A phenylalanine juts from a helix in the site we are looking at, with tyrosines, serines and glutamates nearby. It belongs to our target, a YozE SAM-like domain-containing protein from Bacillaceae.

Here is the target: MTFKQWILQYINEDSPIGDLARDNKVDPKFPDSNSYEELYSYLFSQNASHLCLQSFEKAWQLYKSTATNA

And here is our starting antibody Fv: VH: EVQLLESGGGVVQPGGSLRLSCAASGFTFSKHIMNWVRQAPGRGLEWVSAISNYGDNTYYADSVKGRFTISRDNSKNTLYLQMNSLRAEDTAVYYCAKLDLLRPEGIGTFVFGYWGQGTLVTVSS VL: DIVMTQSPLSLPVTPGEPASISCRSSQSLLHFDDNSALDWYLQKPGQSPQLLIYLSSKRFSGVPDRFSGSGSGTDFTLKISRVEAEDVGVYYCMQLLQPQGTFGQGTRLEIK

Backbone model:
């Protein structure tokens, strides 16, 4: 399961991770990827705020811990 | 290993045009932001332009906006810089540069980790 | 654009003595968790730039511990505790908080 697919479970959460999930859902260019570097590079290249990048970092760590245990 | 090889530099008159190329290898080109940085003879480094992974966002220094166009062809692993309306102050070595993503303690930050050897552009009347 | 201002621009040093270079940004460079997105590069004669310090204070792999960085927000300092002959070159501070980056003017360090 890619990060793009995984984060959709948070789409109804009133939180920074939920905001990222909603942004992901409406962005057809968001990488369907398991590569941290590709995903971070994409967000940075779209001029994402540091709050968005921080939210991504937290979501990524949760994704890696969950995917590893799956 | 990451390799970046610039080409297309030369001597042109003011008002002229040049197209620089950078052949990339040793990494997945389409997953990375690419940059041009220049250095005038005897002068400091100047960031010139950046382009997103898929080419959909571009960024330019104020000194080159409207005259330079950055582009990429991910199928050829090649970065380009189209330089139009060249001026004497554009004389410089032009470097292709790749960002490296560092994550100390889970904090992502980009640095310039890889540079080409550069290609010289001389604008003289 | 974020303007980066270095001081001094020329720094002649006697070998074995300390050196200090300052960098000021026109805007805050605060990044995650109180880190600042300020990097230091060294360009030795005839070479491409090499990274010394990132996130204002973190030494890059292989950089000797005589190099240290400090500062936060808008004011930053690079220090060399004991200058050696191989430290000759031009030192640049650089910000890349967003895709549009900027370099400082450079500080030329020379042996007296």
């Amino acid at each position: 399961m890619t990060f793009k697919q995984w984060i959709l479970q948070y789409i109804n959460e009133d939180s920074p991770i939920g905001d990222l999930a909603r942004d992901n859902k409406v962005d057809p260019k968001f990488p369907d990827s398991n590569s941290y570097e590709e995903l971070y590079s994409y967000l940075f290249s779209q001029n994402a705020s540091h709050l968005c990048l921080q939210s991504f970092e937290k979501a990524w760590q949760l994704y890696k811990s969950t995917a590893t245990n799956a | 290993e990451v390799q970046l090889l610039e080409s297309g530099g030369g001597v042109v008159q003011p008002g002229g045009s040049l197209r620089l190329s950078c052949a990339a290898s040793g990494f997945t080109f389409s997953k990375h932001i690419m940059n041009w940085v220049r250095q005038a003879p005897g002068r400091g480094l100047e960031w010139v332009s950046a382009i997103s992974n898929y080419g959909d966002n571009t960024y330019y220094a104020d000194s080159v906006k409207g005259r330079f166009t950055i582009s990429r062809d991910n199928s050829k692993n090649t970065l380009y810089l189209q330089m139009n309306s060249l001026r004497a102050e554009d004389t410089a070595v032009y470097y292709c540069a790749k960002l490296d993503l560092l994550r100390p303690e889970g904090i992502g930050t980009f640095v310039f980790g890889y540079w080409g050897q550069g290609t010289l552009v001389t604008v003289s009347s | 654009d974020i303007v980066m201002t270095q001081s001094p621009l020329s720094l002649p040093v006697t070998p074995g003595e300390p050196a200090s270079i300052s960098c000021r940004s026109s805007q805050s460079l605060l990044h995650f968790d109180d880190n600042s997105a300020l990097d230091w590069y060294l360009q030795k004669p005839g070479q491409s730039p090499q990274l010394l310090i990132y996130l204002s204070s973190k030494r890059f792999s292989g950089v000797p511990d005589r190099f240290s960085g400090s500062g936060s927000g808008t004011d930053f300092t690079l220090k060399i505790s004991r200058v050696e002959a191989e430290d000759v070159g031009v030192y640049y501070c650089m910000q890349l908080l967003q895709p549009q980056g900027t370099f400082g003017q450079g500080t030329r360090l020379e042996i007296k």

Every structure and outcome you will meet is computed, with nothing measured at the bench. Numbering runs sequentially along each chain. I call binder residues heavy-chain or light-chain, and unlabeled residues are the target's. A script picks the swaps, always applying them to the running best.

## Variant 1

When heavy-chain N53P/F110H with light-chain L96G is modeled, the complex is destabilized. The histidine keeps the phenylalanine's contacts with Y40, S41 and F44, even adding a hydrogen bond to S41, but the proline only grazes S41, and heavy-chain I33 lets go of it. Poorer packing may outweigh the new bond.

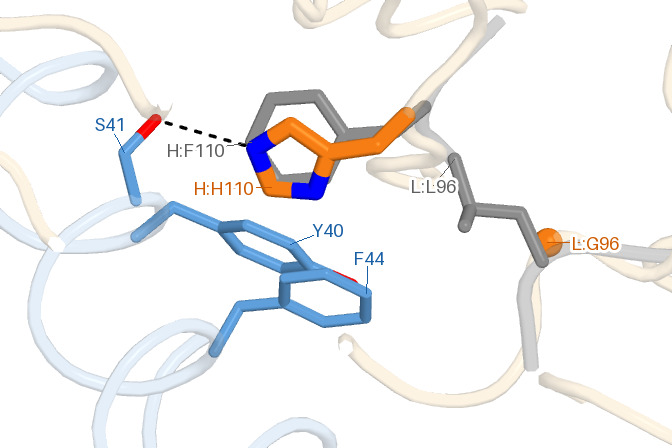
Heavy-chain F110H and light-chain L96G, old side chains gray and new ones orange, with target Y40, S41 and F44 in blue. These views use one predicted model apiece and draw its polar contacts as dashes; the discussion ignores those that don't recur across predictions.

## Variant 2

Heavy-chain L99N, scored against the target, shows no real change in predicted affinity. Leucine and asparagine both merely brush F44, so this CDR-H3 position seems to have little at stake. We keep the starting design.

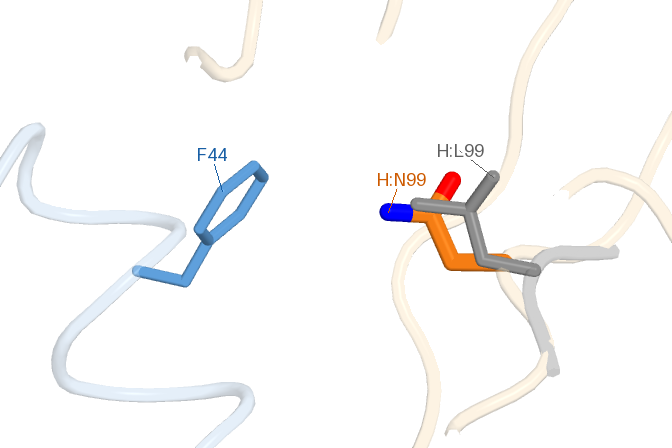
Heavy-chain L99N with target F44.

## Variant 3

For heavy-chain R103F/F110S, the predicted effect is unfavorable for binding. Replacing arginine trades a hydrogen bond to Y36 and a salt bridge to E57 for ring packing. The small serine reaches F44 but no longer Y40 or S41, and the pose shifts. Either swap could be responsible.

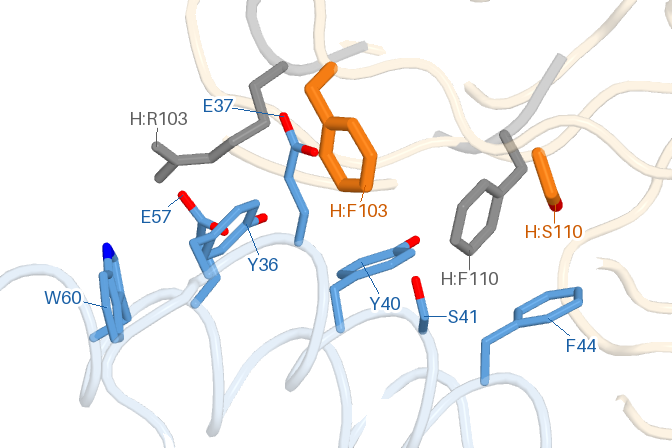
Heavy-chain R103F/F110S with target Y36, Y40, F44 and E57.

## Variant 4

Modeling heavy-chain S52L/N53T/K98R gives a less stable complex. In CDR-H2, leucine gains packing on S45 while threonine gives up S41, and the arginine finds no lasting partner. CDR-H1 also loses its hold on E37 and E38, which may contribute.

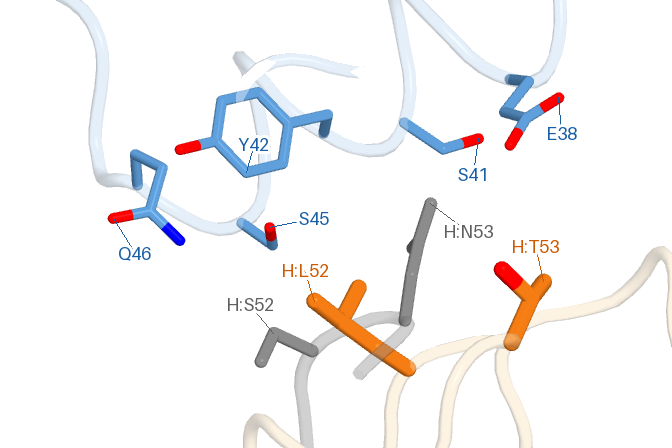
Heavy-chain S52L/N53T with target S41, S45 and Q46.

## Variant 5

Heavy-chain I33D/Y54R with light-chain D33H brings a large loss in predicted affinity. The binder cannot be placed reliably, so we have only the old contacts to reason from. Isoleucine lies against S41, F44 and S45, and tyrosine against P31 and Y42; burying charges there is plausibly costly.

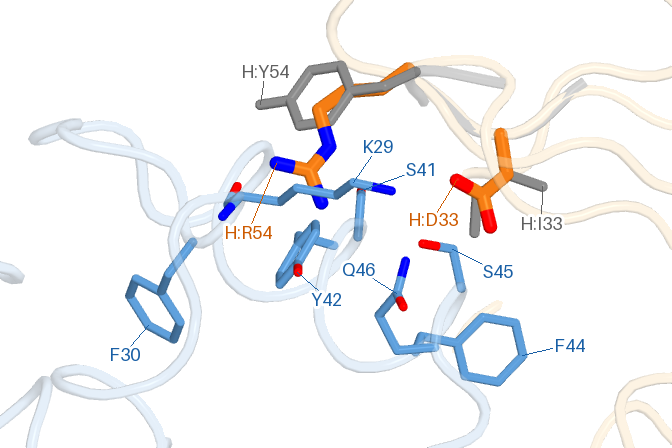
Heavy-chain I33D/Y54R, laid onto the earlier design's pose, with target S41, Y42, F44 and S45.

## Variant 6

The computed effect of light-chain L30Y is favorable for binding. Leucine has no steady partner, whereas tyrosine rests on Q54 and hydrogen-bonds to H50 through its backbone. Elsewhere, the backbone of heavy-chain G108 gains bonds to Y36 and E57 as CDR-H1 releases E37 and E38, so some of the benefit may come from the interface resettling. This becomes the running best.

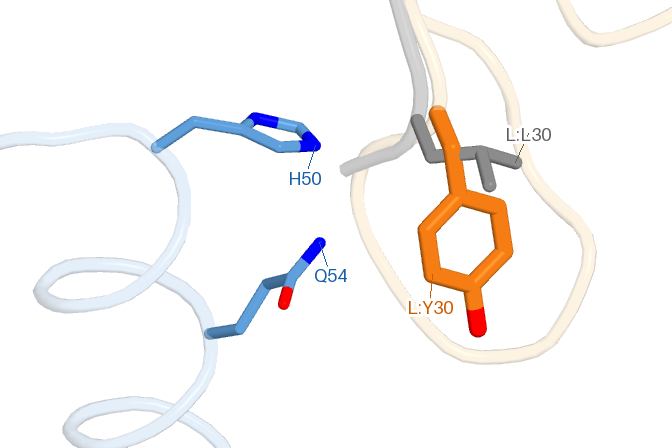
Light-chain L30Y, with the old binder laid onto the new pose, beside target H50 and Q54.

## Variant 7

With heavy-chain R103K/G108N and light-chain F32Y, the modeled complex is destabilized. Lysine loses arginine's packing on Y36 and its salt bridge, which in this pose goes to E37. Asparagine touches Y36 and Y40 but lacks glycine's backbone bonds. And where phenylalanine spans Q54, E57, K58 and Q61, tyrosine keeps only Q54. Any of these could hurt.

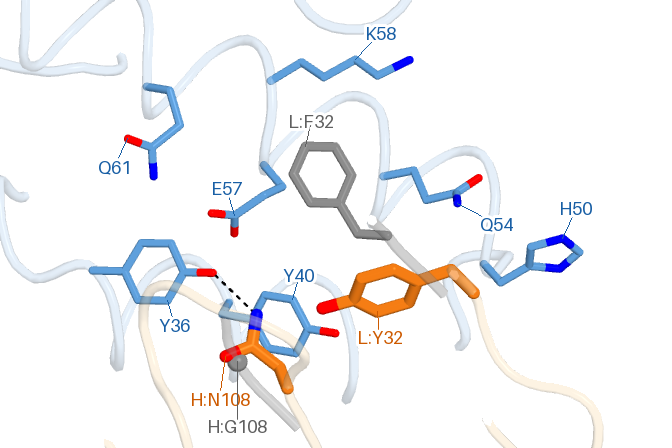
Heavy-chain G108N and light-chain F32Y with target Y36, Y40, Q54 and E57.

## Variant 8

Heavy-chain I107Y/G108Y shows a steep drop in predicted affinity. The first tyrosine makes no lasting contact. The second leans on Y36 and E57, replacing glycine's backbone hydrogen bonds to Y36, Y40 and E57. Perhaps its bulk holds the loop's backbone away.

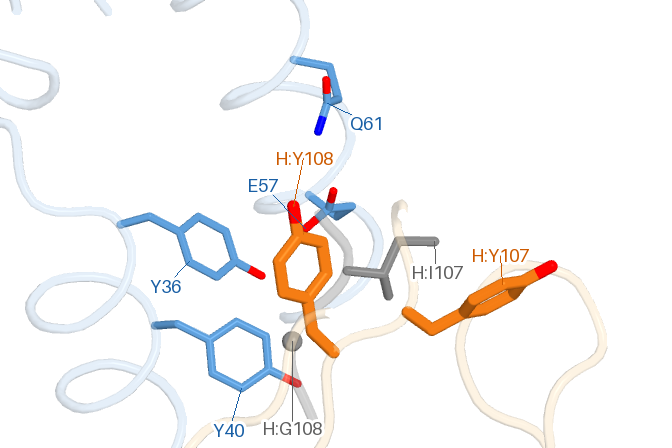
Heavy-chain I107Y/G108Y with target Y36, Y40 and E57.

## Variant 9

Light-chain L96N is predicted to be strongly unfavorable for binding. In the running best this CDR-L3 leucine packs against F44, which asparagine hardly reaches, and light-chain Q98 also loses hydrogen bonds to N47. The side chains are similar in size, so the ring probably prefers a nonpolar neighbor here.

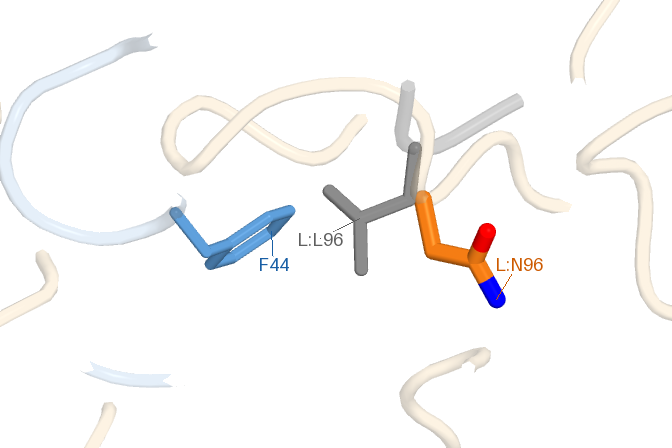
Light-chain L96N with target F44.

## Variant 10

When heavy-chain I33L/N57H/I107Y is modeled, the complex is essentially unaffected. Leucine extends the packing from F44 to S41 and S45, histidine hydrogen-bonds to Q46, and tyrosine meets E57. The contacts don't explain why this brings no gain, and the running best stands.

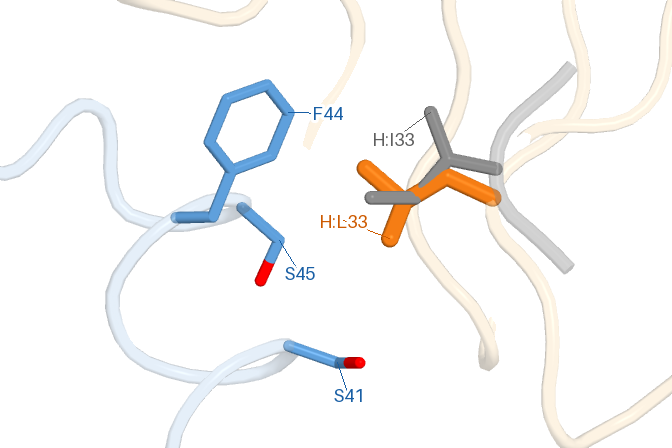
Heavy-chain I33L with target S41, F44 and S45.

## Variant 11

Heavy-chain G108R, scored against the target, gives a large loss in predicted affinity. Arginine lies against Y36 and Y40 and even forms a salt bridge with E57, but the backbone hydrogen bonds vanish, and light-chain L96 leaves F44. This swap stands alone, so it is our clearest sign that the spot suits glycine's close approach.

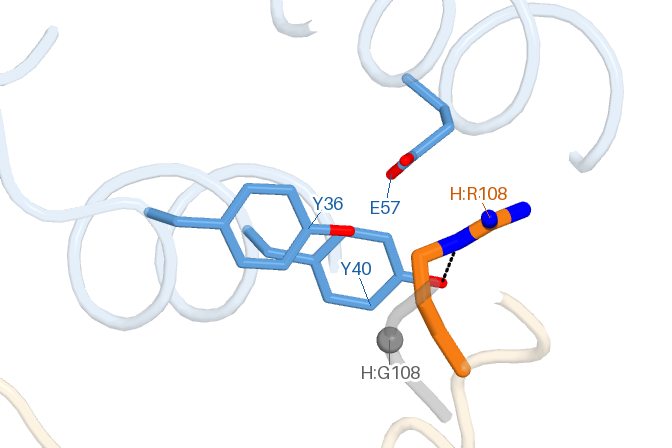
Heavy-chain G108R with target Y36, Y40 and E57.

## Variant 12

For heavy-chain I33F with light-chain Q98R, the predicted effect is favorable for binding. Where isoleucine touches only F44, the broader phenylalanine covers S41 and S45 too. Arginine exchanges glutamine's hydrogen bonds to N47 and A48 for packing on N47, while light-chain Q100 picks up a bond to N47. This comparison cannot divide the credit, and both swaps carry forward.

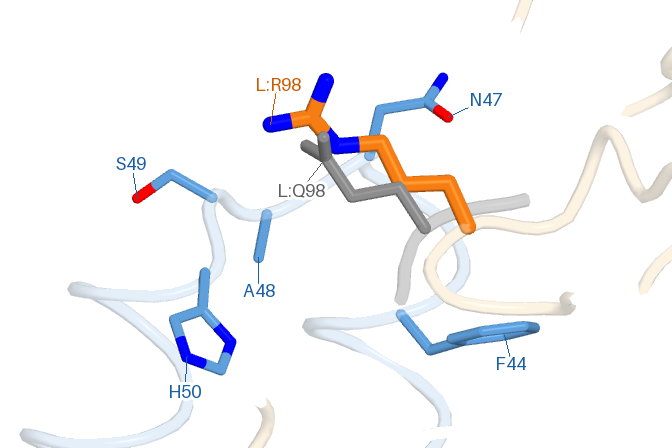
Light-chain Q98R with target F44, N47 and A48.

## Variant 13

Modeled together, heavy-chain F33I/F110W and light-chain R98H greatly destabilize the complex. Isoleucine and tryptophan keep the partners of the phenylalanines they replace, and histidine hydrogen-bonds to N47, so the direct contacts explain little. Heavy-chain G108 does lose its backbone bond to Y36, and crowding by tryptophan is one possibility.

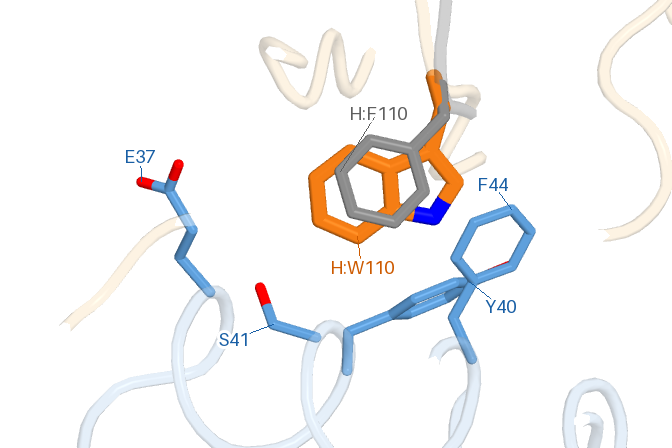
Heavy-chain F110W with target Y40, S41 and F44.

## Variant 14

Heavy-chain G106R/I107V with light-chain G101A yields a gain in predicted affinity. The heavy-chain glycine only skims Y36 and E57, whereas arginine stretches along E57 and Q61 and hydrogen-bonds to Q61. Heavy-chain R103 also moves its salt bridge from E37 to E57. Valine and alanine make no steady contact, so arginine is the likeliest contributor, though they may shape their loops. All three swaps join the running best.

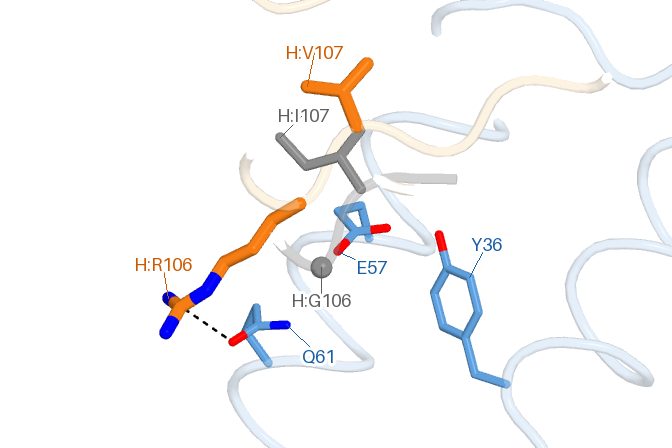
Heavy-chain G106R/I107V with target Y36, E57 and Q61.

## Variant 15

The computed effect of light-chain R98Q is neutral for binding. Both residues rest on N47 and hydrogen-bond to its backbone, so the charge seems dispensable. That points to heavy-chain I33F as the useful swap in variant 12, although the background has since changed. The arginine stays.

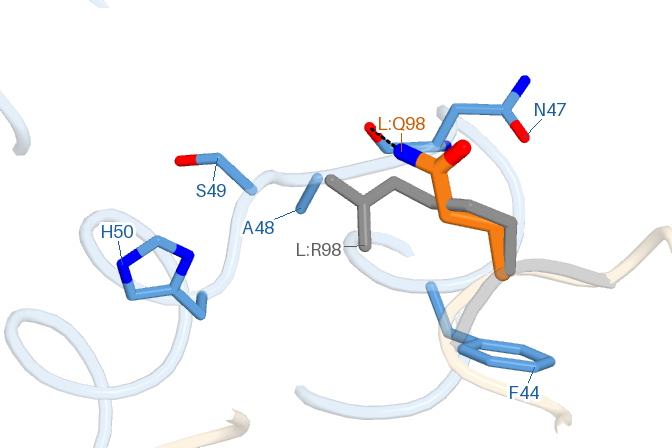
Light-chain R98Q with target N47, A48 and S49.

## Variant 16

When heavy-chain F33I with light-chain D33E/R98Q is modeled, the complex is destabilized. Isoleucine holds F44 but drops S41 and S45, and the longer glutamate loses aspartate's hydrogen bond to Q54. Since light-chain R98Q alone is neutral, suspicion falls on the other two swaps.

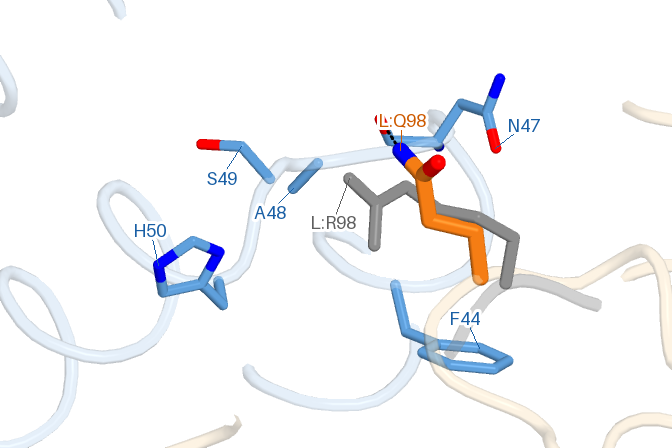
Light-chain R98Q with target F44, N47 and H50.

## Variant 17

Heavy-chain N57S/R103D with light-chain P99I produces a large loss in predicted affinity. No trustworthy pose emerges, so the new contacts are unknown. Aspartate replaces an arginine paired with E57, making repulsion a reasonable guess, but removing the proline that sits on F44 could matter too.

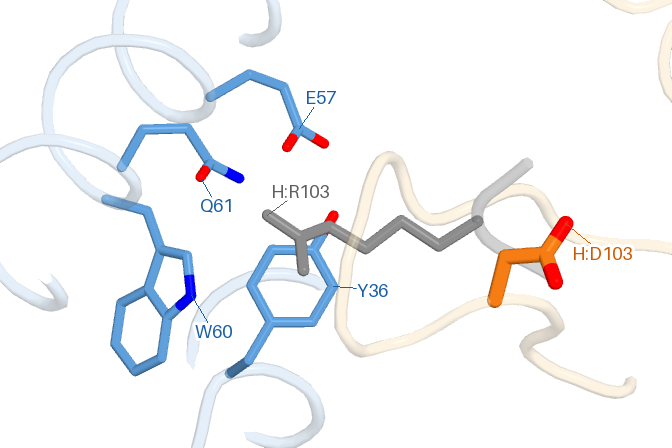
Heavy-chain R103D with target Y36, E57, W60 and Q61.

## What this target wants

The best design overall is variant 14, with a confidently modeled interface and predicted binding far better than the start. It carries heavy-chain I33F/G106R/I107V and light-chain L30Y/Q98R/G101A.

Here is its sequence: VH: EVQLLESGGGVVQPGGSLRLSCAASGFTFSKHFMNWVRQAPGRGLEWVSAISNYGDNTYYADSVKGRFTISRDNSKNTLYLQMNSLRAEDTAVYYCAKLDLLRPERVGTFVFGYWGQGTLVTVSS VL: DIVMTQSPLSLPVTPGEPASISCRSSQSLYHFDDNSALDWYLQKPGQSPQLLIYLSSKRFSGVPDRFSGSGSGTDFTLKISRVEAEDVGVYYCMQLLRPQATFGQGTRLEIK

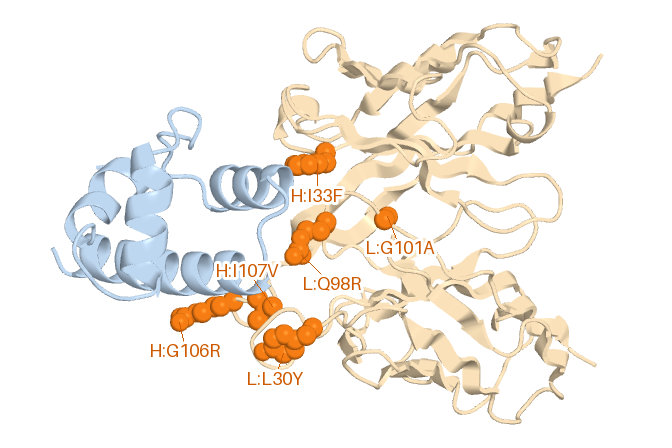
The whole final complex, target pale blue and binder pale orange, with side chains that differ from the start as orange spheres.

So what do the predictions favor? Around Y40, S41, F44 and S45, they favor a nonpolar cover: phenylalanines at heavy-chain 33 and 110, with light-chain L96 and P99 against F44. Beside Y36 and Y40, they favor glycine at heavy-chain 108, where the backbone does the bonding. Toward E57 and Q61, the best design offers long, positive arginines at heavy-chain 103 and 106. Along H50 to E57, it places aromatic light-chain Y30 and F32, with light-chain D33 bonding to Q54. Light-chain 98 accepts glutamine or arginine.

The clearest things to avoid are a bulky side chain at heavy-chain 108 and a polar one at light-chain 96. Acids at heavy-chain 33 or 103 and replacements for heavy-chain F110 also fare badly, though we see them only alongside other swaps. Before you welcome a new contact, ask what packing or backbone bond it displaces.